# Fitting a minibinder to a YhcH/YjgK/YiaL family protein

An aspartate sits on a helix of this target, a YhcH/YjgK/YiaL family protein from Vibrionaceae, presenting a negative charge among alanines and an isoleucine. That helix and the neighbouring loops form most of the site for a 92-residue minibinder. All structures here are predicted, and every effect on binding is judged by scoring those models, without any measurement.

Target sequence: MIIGDIQKLNKTPFADIIARVMALNPRTLEPGIHKLDGENLFINRVDGETRDFKASQSEIHQQYFDIHLVLEGIEKIGFAIPQADENFMAYSEFNNDCELSSDVIEEQFITLNAGQFFVIEPGIWHRPMLVVAEKESIKKVVIKINKNLI

Starting binder: METLKQRIRRLVLEAFIKNYSKEEQKKLIEAFKKHREEFKKLDLDKMSDEELDELFKKFLKENNIKLPPDYQPFGYFFYIIIVYMLEKLDNQ

In the starting model, the binder's first helix lies against the target helix. Binder I8, L11, V12 and A15 meet target D16, I17, R20 and A23, while binder R7 and R9 form salt bridges with target D37 and D16, respectively. The binder's fourth helix supplies Y76, F77 and I80, and its M47 and D49 reach the target loop around N10.

Each round makes one or more swaps in the binder and compares the result with the running best, initially the starting design.

## Round 1: F77R

F77R is predicted to impair binding severely. Binder F77, on the fourth helix, rests against target A23, and with arginine in its place no reliable complex emerges. An alanine offers only a methyl group, so the likely problem is a charge placed on a surface that cannot compensate it.

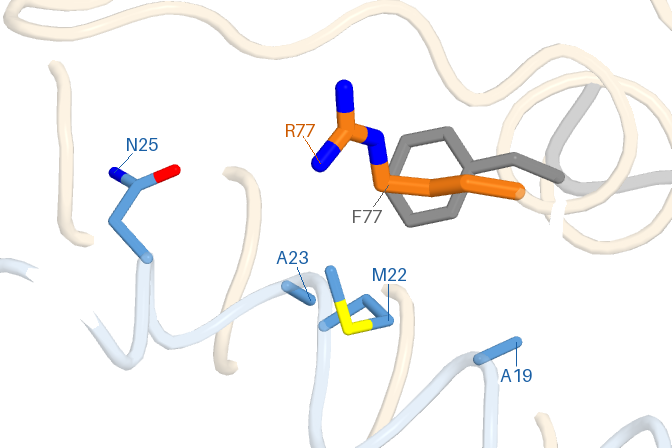
Binder F77R beside target A19, M22, A23 and N25, with the old side chain gray, the new one orange and target residues blue, as in all the close-ups. Only one of the repeated predictions is pictured each time, with dashes for its possible hydrogen bonds; the description keeps to bonds found in a majority of the models.

## Round 2: R7H/Y76L

R7H/Y76L is a poorer predicted binder. Binder R7 had paired with target D37, while binder Y76 covered target L9, N10, A15 and D16 and hydrogen-bonded to D16. The variant cannot be placed with confidence. Histidine is shorter than arginine and mostly neutral, and leucine has no hydroxyl, so either swap could be responsible.

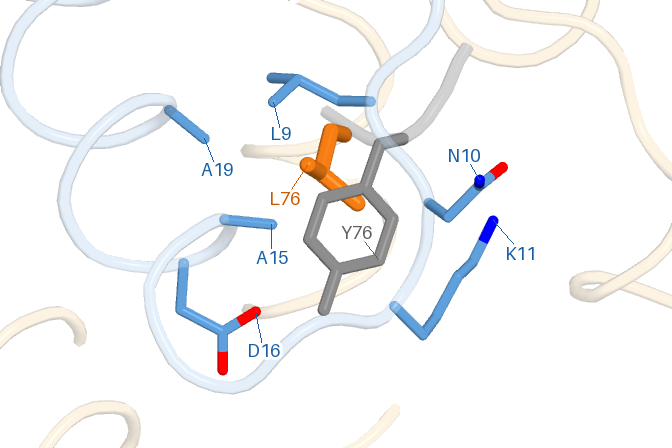
Binder Y76L with target L9, N10, K11, A15, D16 and A19.

## Round 3: V12Q/M47T

By the score, V12Q/M47T is far inferior, and its position on the target is uncertain. Binder V12 had leaned on target R20, whose hydrocarbon stem can serve as a nonpolar surface; a longer, polar glutamine may fit poorly there. Binder M47, in a loop, had bonded to target N10 through its backbone. Threonine has the same backbone atoms, although its branching could reshape the loop. The two effects cannot be separated.

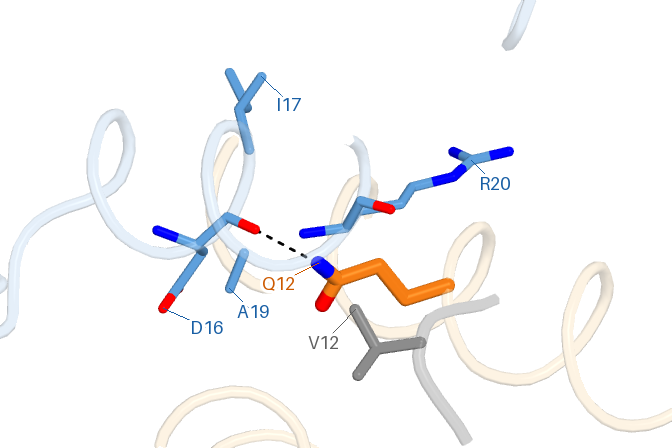
Binder V12Q near target D16, I17, A19 and R20.

## Round 4: R9V/D45S

R9V/D45S is predicted to weaken binding, and no dependable pose is found. Binder R9 had lain against target D16 and formed a salt bridge with it, which valine cannot do. The binder's loop residue D45 had only grazed target N10 and K11. That makes the arginine the likelier loss, though this round does not isolate it.

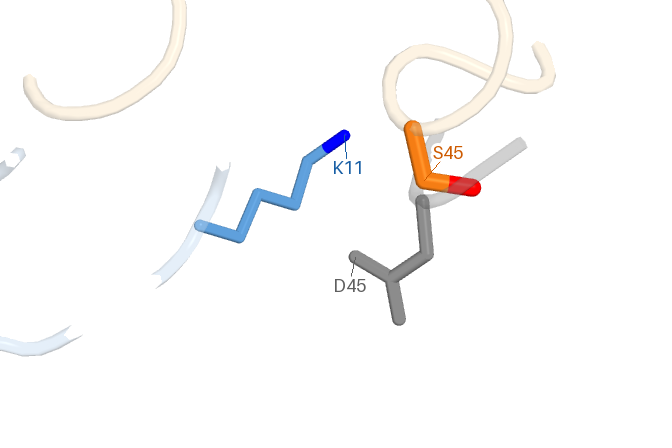
Binder D45S next to target K11.

## Round 5: R7F/F74N

The R7F/F74N variant is inferior by the score, with no trustworthy model of the complex. Phenylalanine at binder position 7 cannot form the salt bridge to target D37. Meanwhile, asparagine replaces the ring of binder F74, which had reached from a loop to target I6 and M22. Both swaps plausibly mismatch their surroundings: a nonpolar group where an acid was paired, and a polar one at an oily patch.

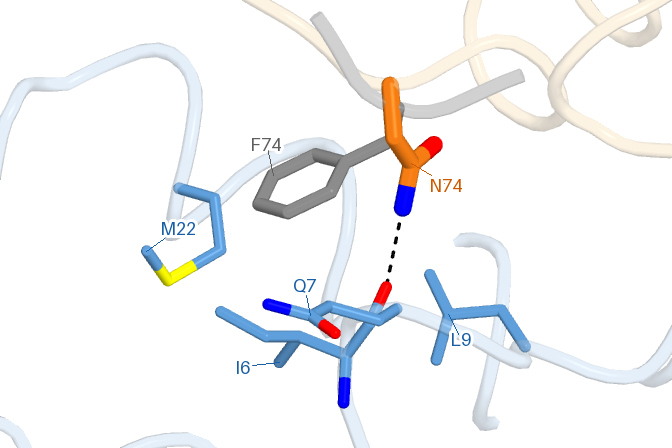
Binder F74N with target I6, Q7, L9 and M22.

## Round 6: N19Q/P69E

N19Q/P69E is predicted to improve binding and becomes the running best. Neither position, 19 on the binder's first helix or 69 in a loop, touches the target consistently before or after, so direct contacts do not explain the gain. Glutamine generally suits a helix better than asparagine, and replacing proline frees the backbone, so an indirect effect on shape is possible.

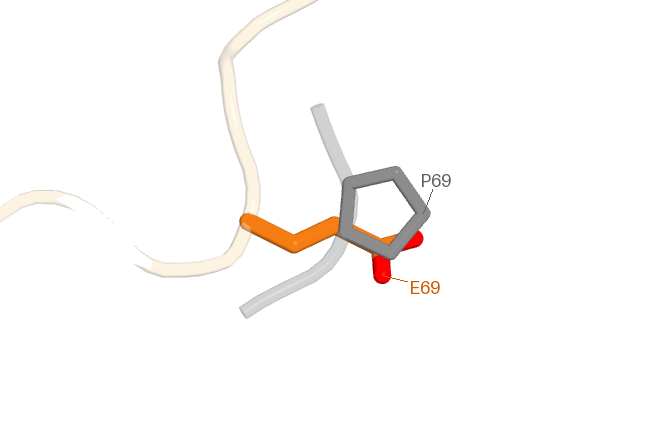
Binder P69E, with the old binder laid onto the new pose and no target residue close enough to draw.

## Round 7: R9K

R9K is a much poorer predicted binder. The salt bridge from binder R9 to target D16 gives way to a model with no settled placement, even though lysine keeps the positive charge. Because the swap stands alone, it suggests that charge is not enough. Arginine reaches farther, and its flat guanidinium group can engage both oxygens of a carboxylate, a geometry lysine cannot reproduce.

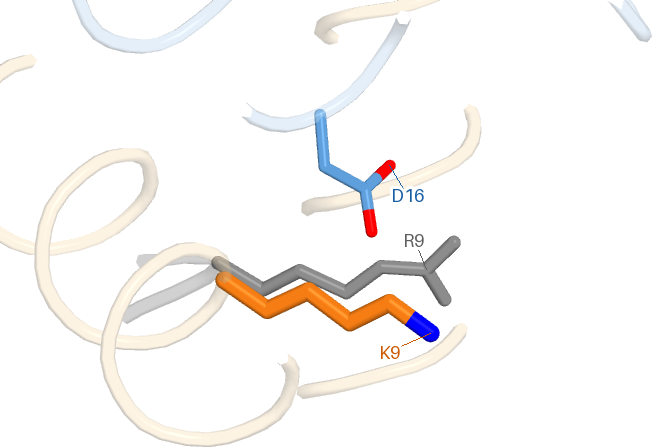
Binder R9K opposite target D16.

## Round 8: R9E/Y76I

R9E/Y76I is predicted to weaken binding greatly, leaving the complex unresolved. Both original binder residues had made polar contacts with target D16. Glutamate now brings a like charge toward that acid, and isoleucine lacks both the hydroxyl and the broad ring of tyrosine. Since even lysine is disfavored at position 9, the result says little about Y76 on its own.

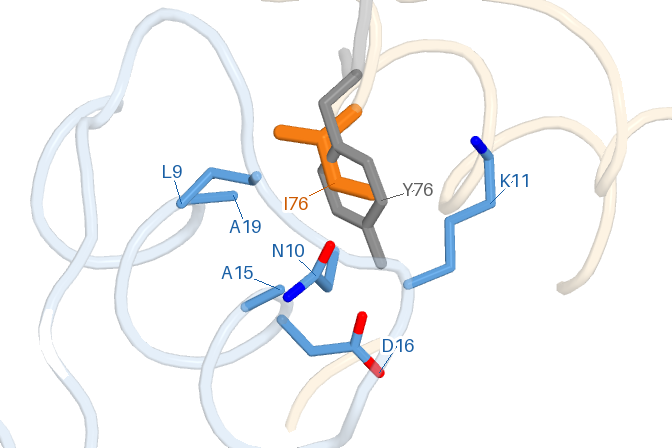
Binder Y76I among target L9, N10, K11, A15, D16 and A19.

## Round 9: V12T/D49N

V12T/D49N is inferior to the running best by the score. Binder T12 still meets target R20, as valine did. Binder D49, on the third helix, had touched target Q7 and K8 and hydrogen-bonded to the backbone of L9 and N10, whereas N49 merely brushes Q7. Binder M47 and Y76 also lose contact with target N10, while binder Y76 and Y79 pick up target K11.

Backbone NH groups are good partners for a carboxylate, and a neutral amide may hold them less well. The lost contacts point to position 49, but V12T may contribute.

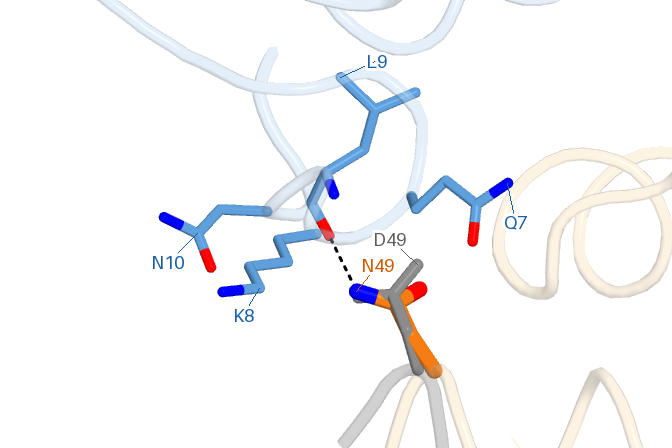
Binder D49N beside target Q7, K8, L9 and N10.

## Round 10: I8L/D70K

I8L/D70K is predicted to strengthen binding, and both swaps join the running best. On the first helix, binder L8 contacts target D16, I17 and R20, just as isoleucine did. In the loop, D70 had no lasting contact, and K70 lightly touches target N25. Elsewhere, binder R7 gains a hydrogen bond to the backbone of target L36, and binder F74 reaches target Q7. Leucine's different branching could let the helix settle more comfortably, but neither swap can be credited alone.

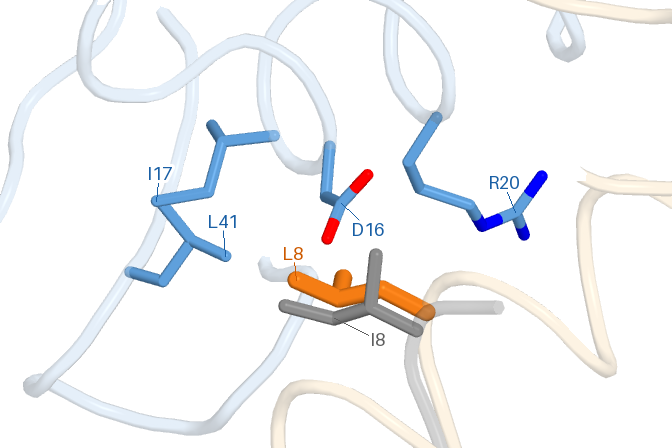
Binder I8L with target D16, I17, R20 and L41.

## Round 11: V12Y/D49V

V12Y/D49V is predicted to impair binding heavily and yields no convincing pose. Binder V12 had nestled against target A19 and R20, where a tyrosine may be too bulky. Valine at binder position 49 cannot make the aspartate's hydrogen bonds to the backbone of target L9 and N10. Either change could account for the result.

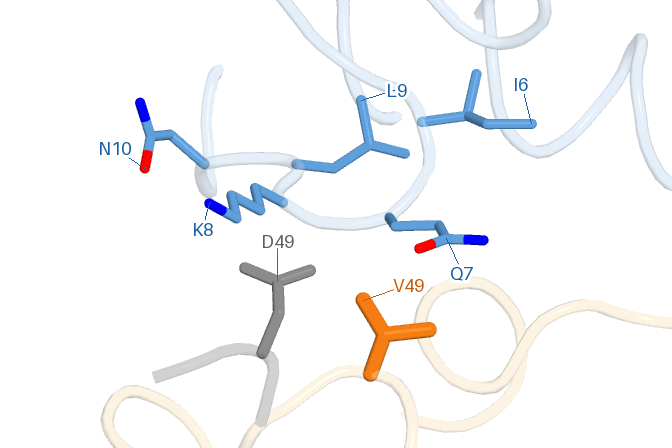
Binder D49V near target I6, Q7, K8, L9 and N10.

## Round 12: R7Q/F74K

With R7Q/F74K, the design is far inferior by the score, and its docking is uncertain. Binder R7 had engaged both target D37 and the backbone of L36; glutamine is shorter and uncharged. Binder F74 had contacted target I6 and Q7, and lysine trades its ring for a flexible, charged chain. The pattern resembles round 5, but again the two positions change together.

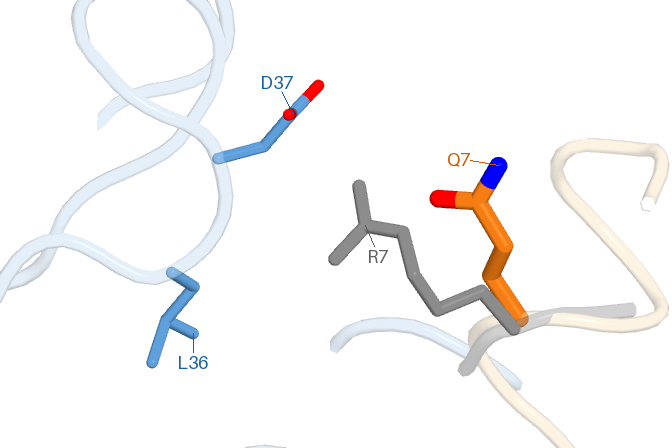
Binder R7Q by target L36 and D37, with the variant laid onto the earlier design's pose.

## Round 13: K5E/D49S

K5E/D49S makes a far poorer predicted binder, without a credible pose. Binder K5, on the first helix, had only skimmed target D16, but glutamate there could repel the acid. Serine at binder position 49 can form hydrogen bonds, yet it may lack the reach and charge that let aspartate hold the backbone of target L9 and N10. The blame cannot be divided.

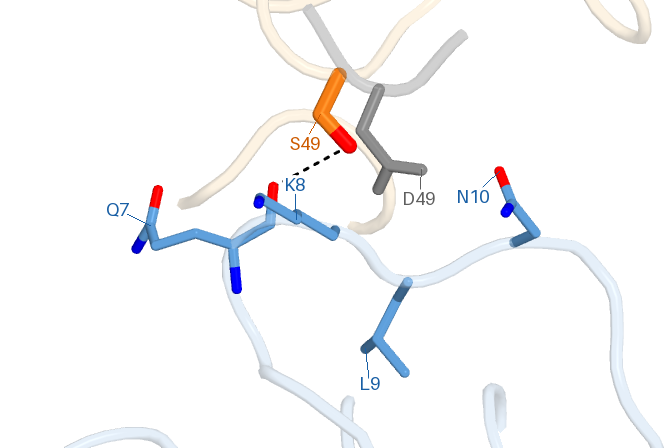
Binder D49S with target Q7, K8, L9 and N10.

## Round 14: F77L

F77L is predicted to improve binding greatly and is carried forward as the running best. Binder F77 had contacted target A19, M22 and A23, while leucine touches only A23. Around it, binder V12 gains target A23, and both binder Q19 and the backbone of E69 now hydrogen-bond to target N25. Binder R7 gives up its bond to target L36, binder F74 leaves target Q7, and binder Y76 stops pressing against target D16.

A smaller nonpolar side chain may let the binder seat more closely around A23 and N25. Together with round 1, this suggests that the position needs hydrophobic character with modest bulk. The residues introduced in round 6 now have direct contacts, showing how one swap can change the roles of others.

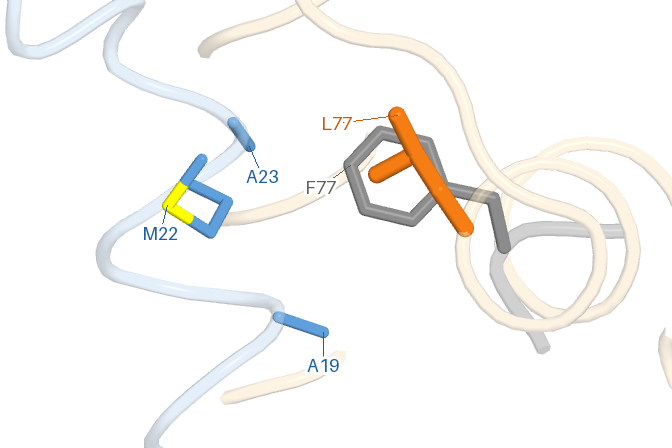
Binder F77L against target A19, M22 and A23.

## Round 15: L11F

L11F is predicted to weaken binding. Leucine and phenylalanine both rest on target R20 from the binder's first helix. Binder Q72 gains contact with target R27, and binder D49 no longer sits snugly against target N10. The larger ring may nudge the binder aside, but these small changes do not clearly explain the outcome.

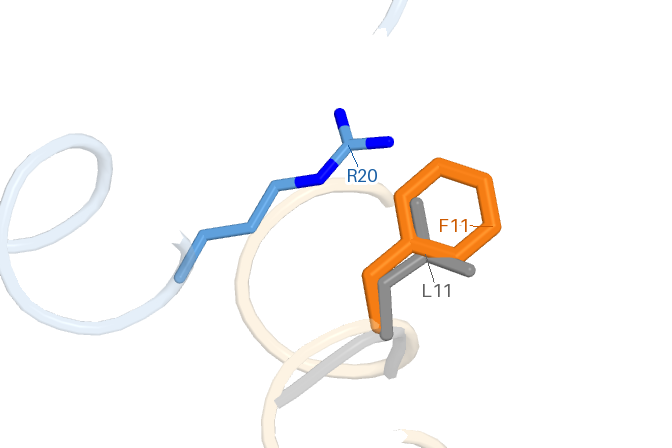
Binder L11F alongside target R20.

## Round 16: D49L

D49L is far inferior by the score. Leucine still touches target Q7 and K8 and also contacts L9, but the hydrogen bonds to the backbone of L9 and N10 are gone. Binder Y71 loses its hold on target A23 and N25, while binder Q19 gains a bond to the backbone of target A23 and binder Q72 reaches target R27. This single swap supports the reading of rounds 9, 11 and 13: the loop appears to need a carboxylate, and nonpolar contact does not make up for it.

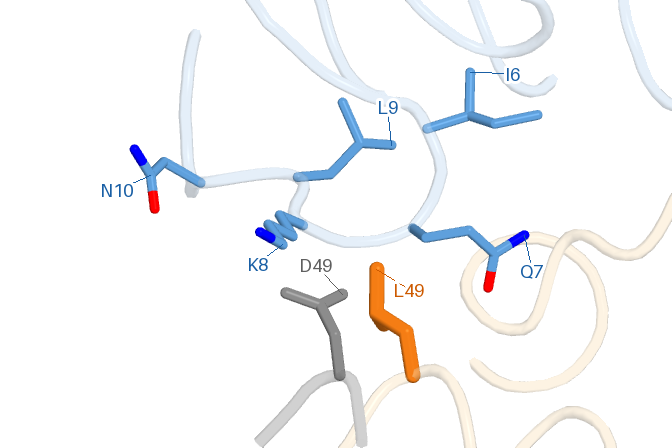
Binder D49L with target I6, Q7, K8, L9 and N10.

## The final design

The best design overall comes from round 14 and carries I8L/N19Q/P69E/D70K/F77L. It is a far better predicted binder than the start, with a confidently modelled interface.

Final binder: METLKQRLRRLVLEAFIKQYSKEEQKKLIEAFKKHREEFKKLDLDKMSDEELDELFKKFLKENNIKLPEKYQPFGYLFYIIIVYMLEKLDNQ

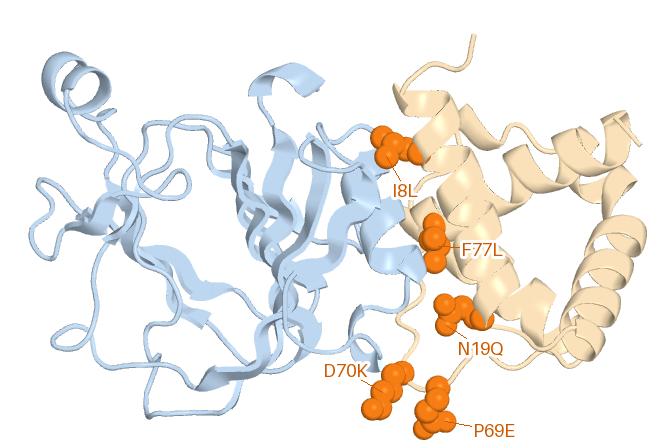
The whole final complex, with the target pale blue, the binder pale orange and side chains that differ from the start as orange spheres.

## What this target wants

The predictions favor two specific polar anchors on the binder: arginine at 9, paired with target D16, and aspartate at 49, bonded to the backbone of target L9 and N10. They also support keeping binder R7 against target D37, binder Y76 hydrogen-bonded to target D16, and binder F74 on the patch of target I6, L9, A19 and M22, although those three were changed only alongside other swaps.

Along the target helix from I17 to A23, the models prefer moderately sized aliphatic side chains: leucine at binder positions 8, 11 and 77, and valine at 12, with the clearest evidence at 77 and 11. At the rim, binder Q19 and the loop from E69 to Y71 add contacts around target A23, N25, R27 and T28.

The predictions argue against a charge or an aromatic ring at binder position 77, extra bulk at 11, and loss of the carboxylate at 49. They also disfavor replacing the arginine at 9, even with lysine.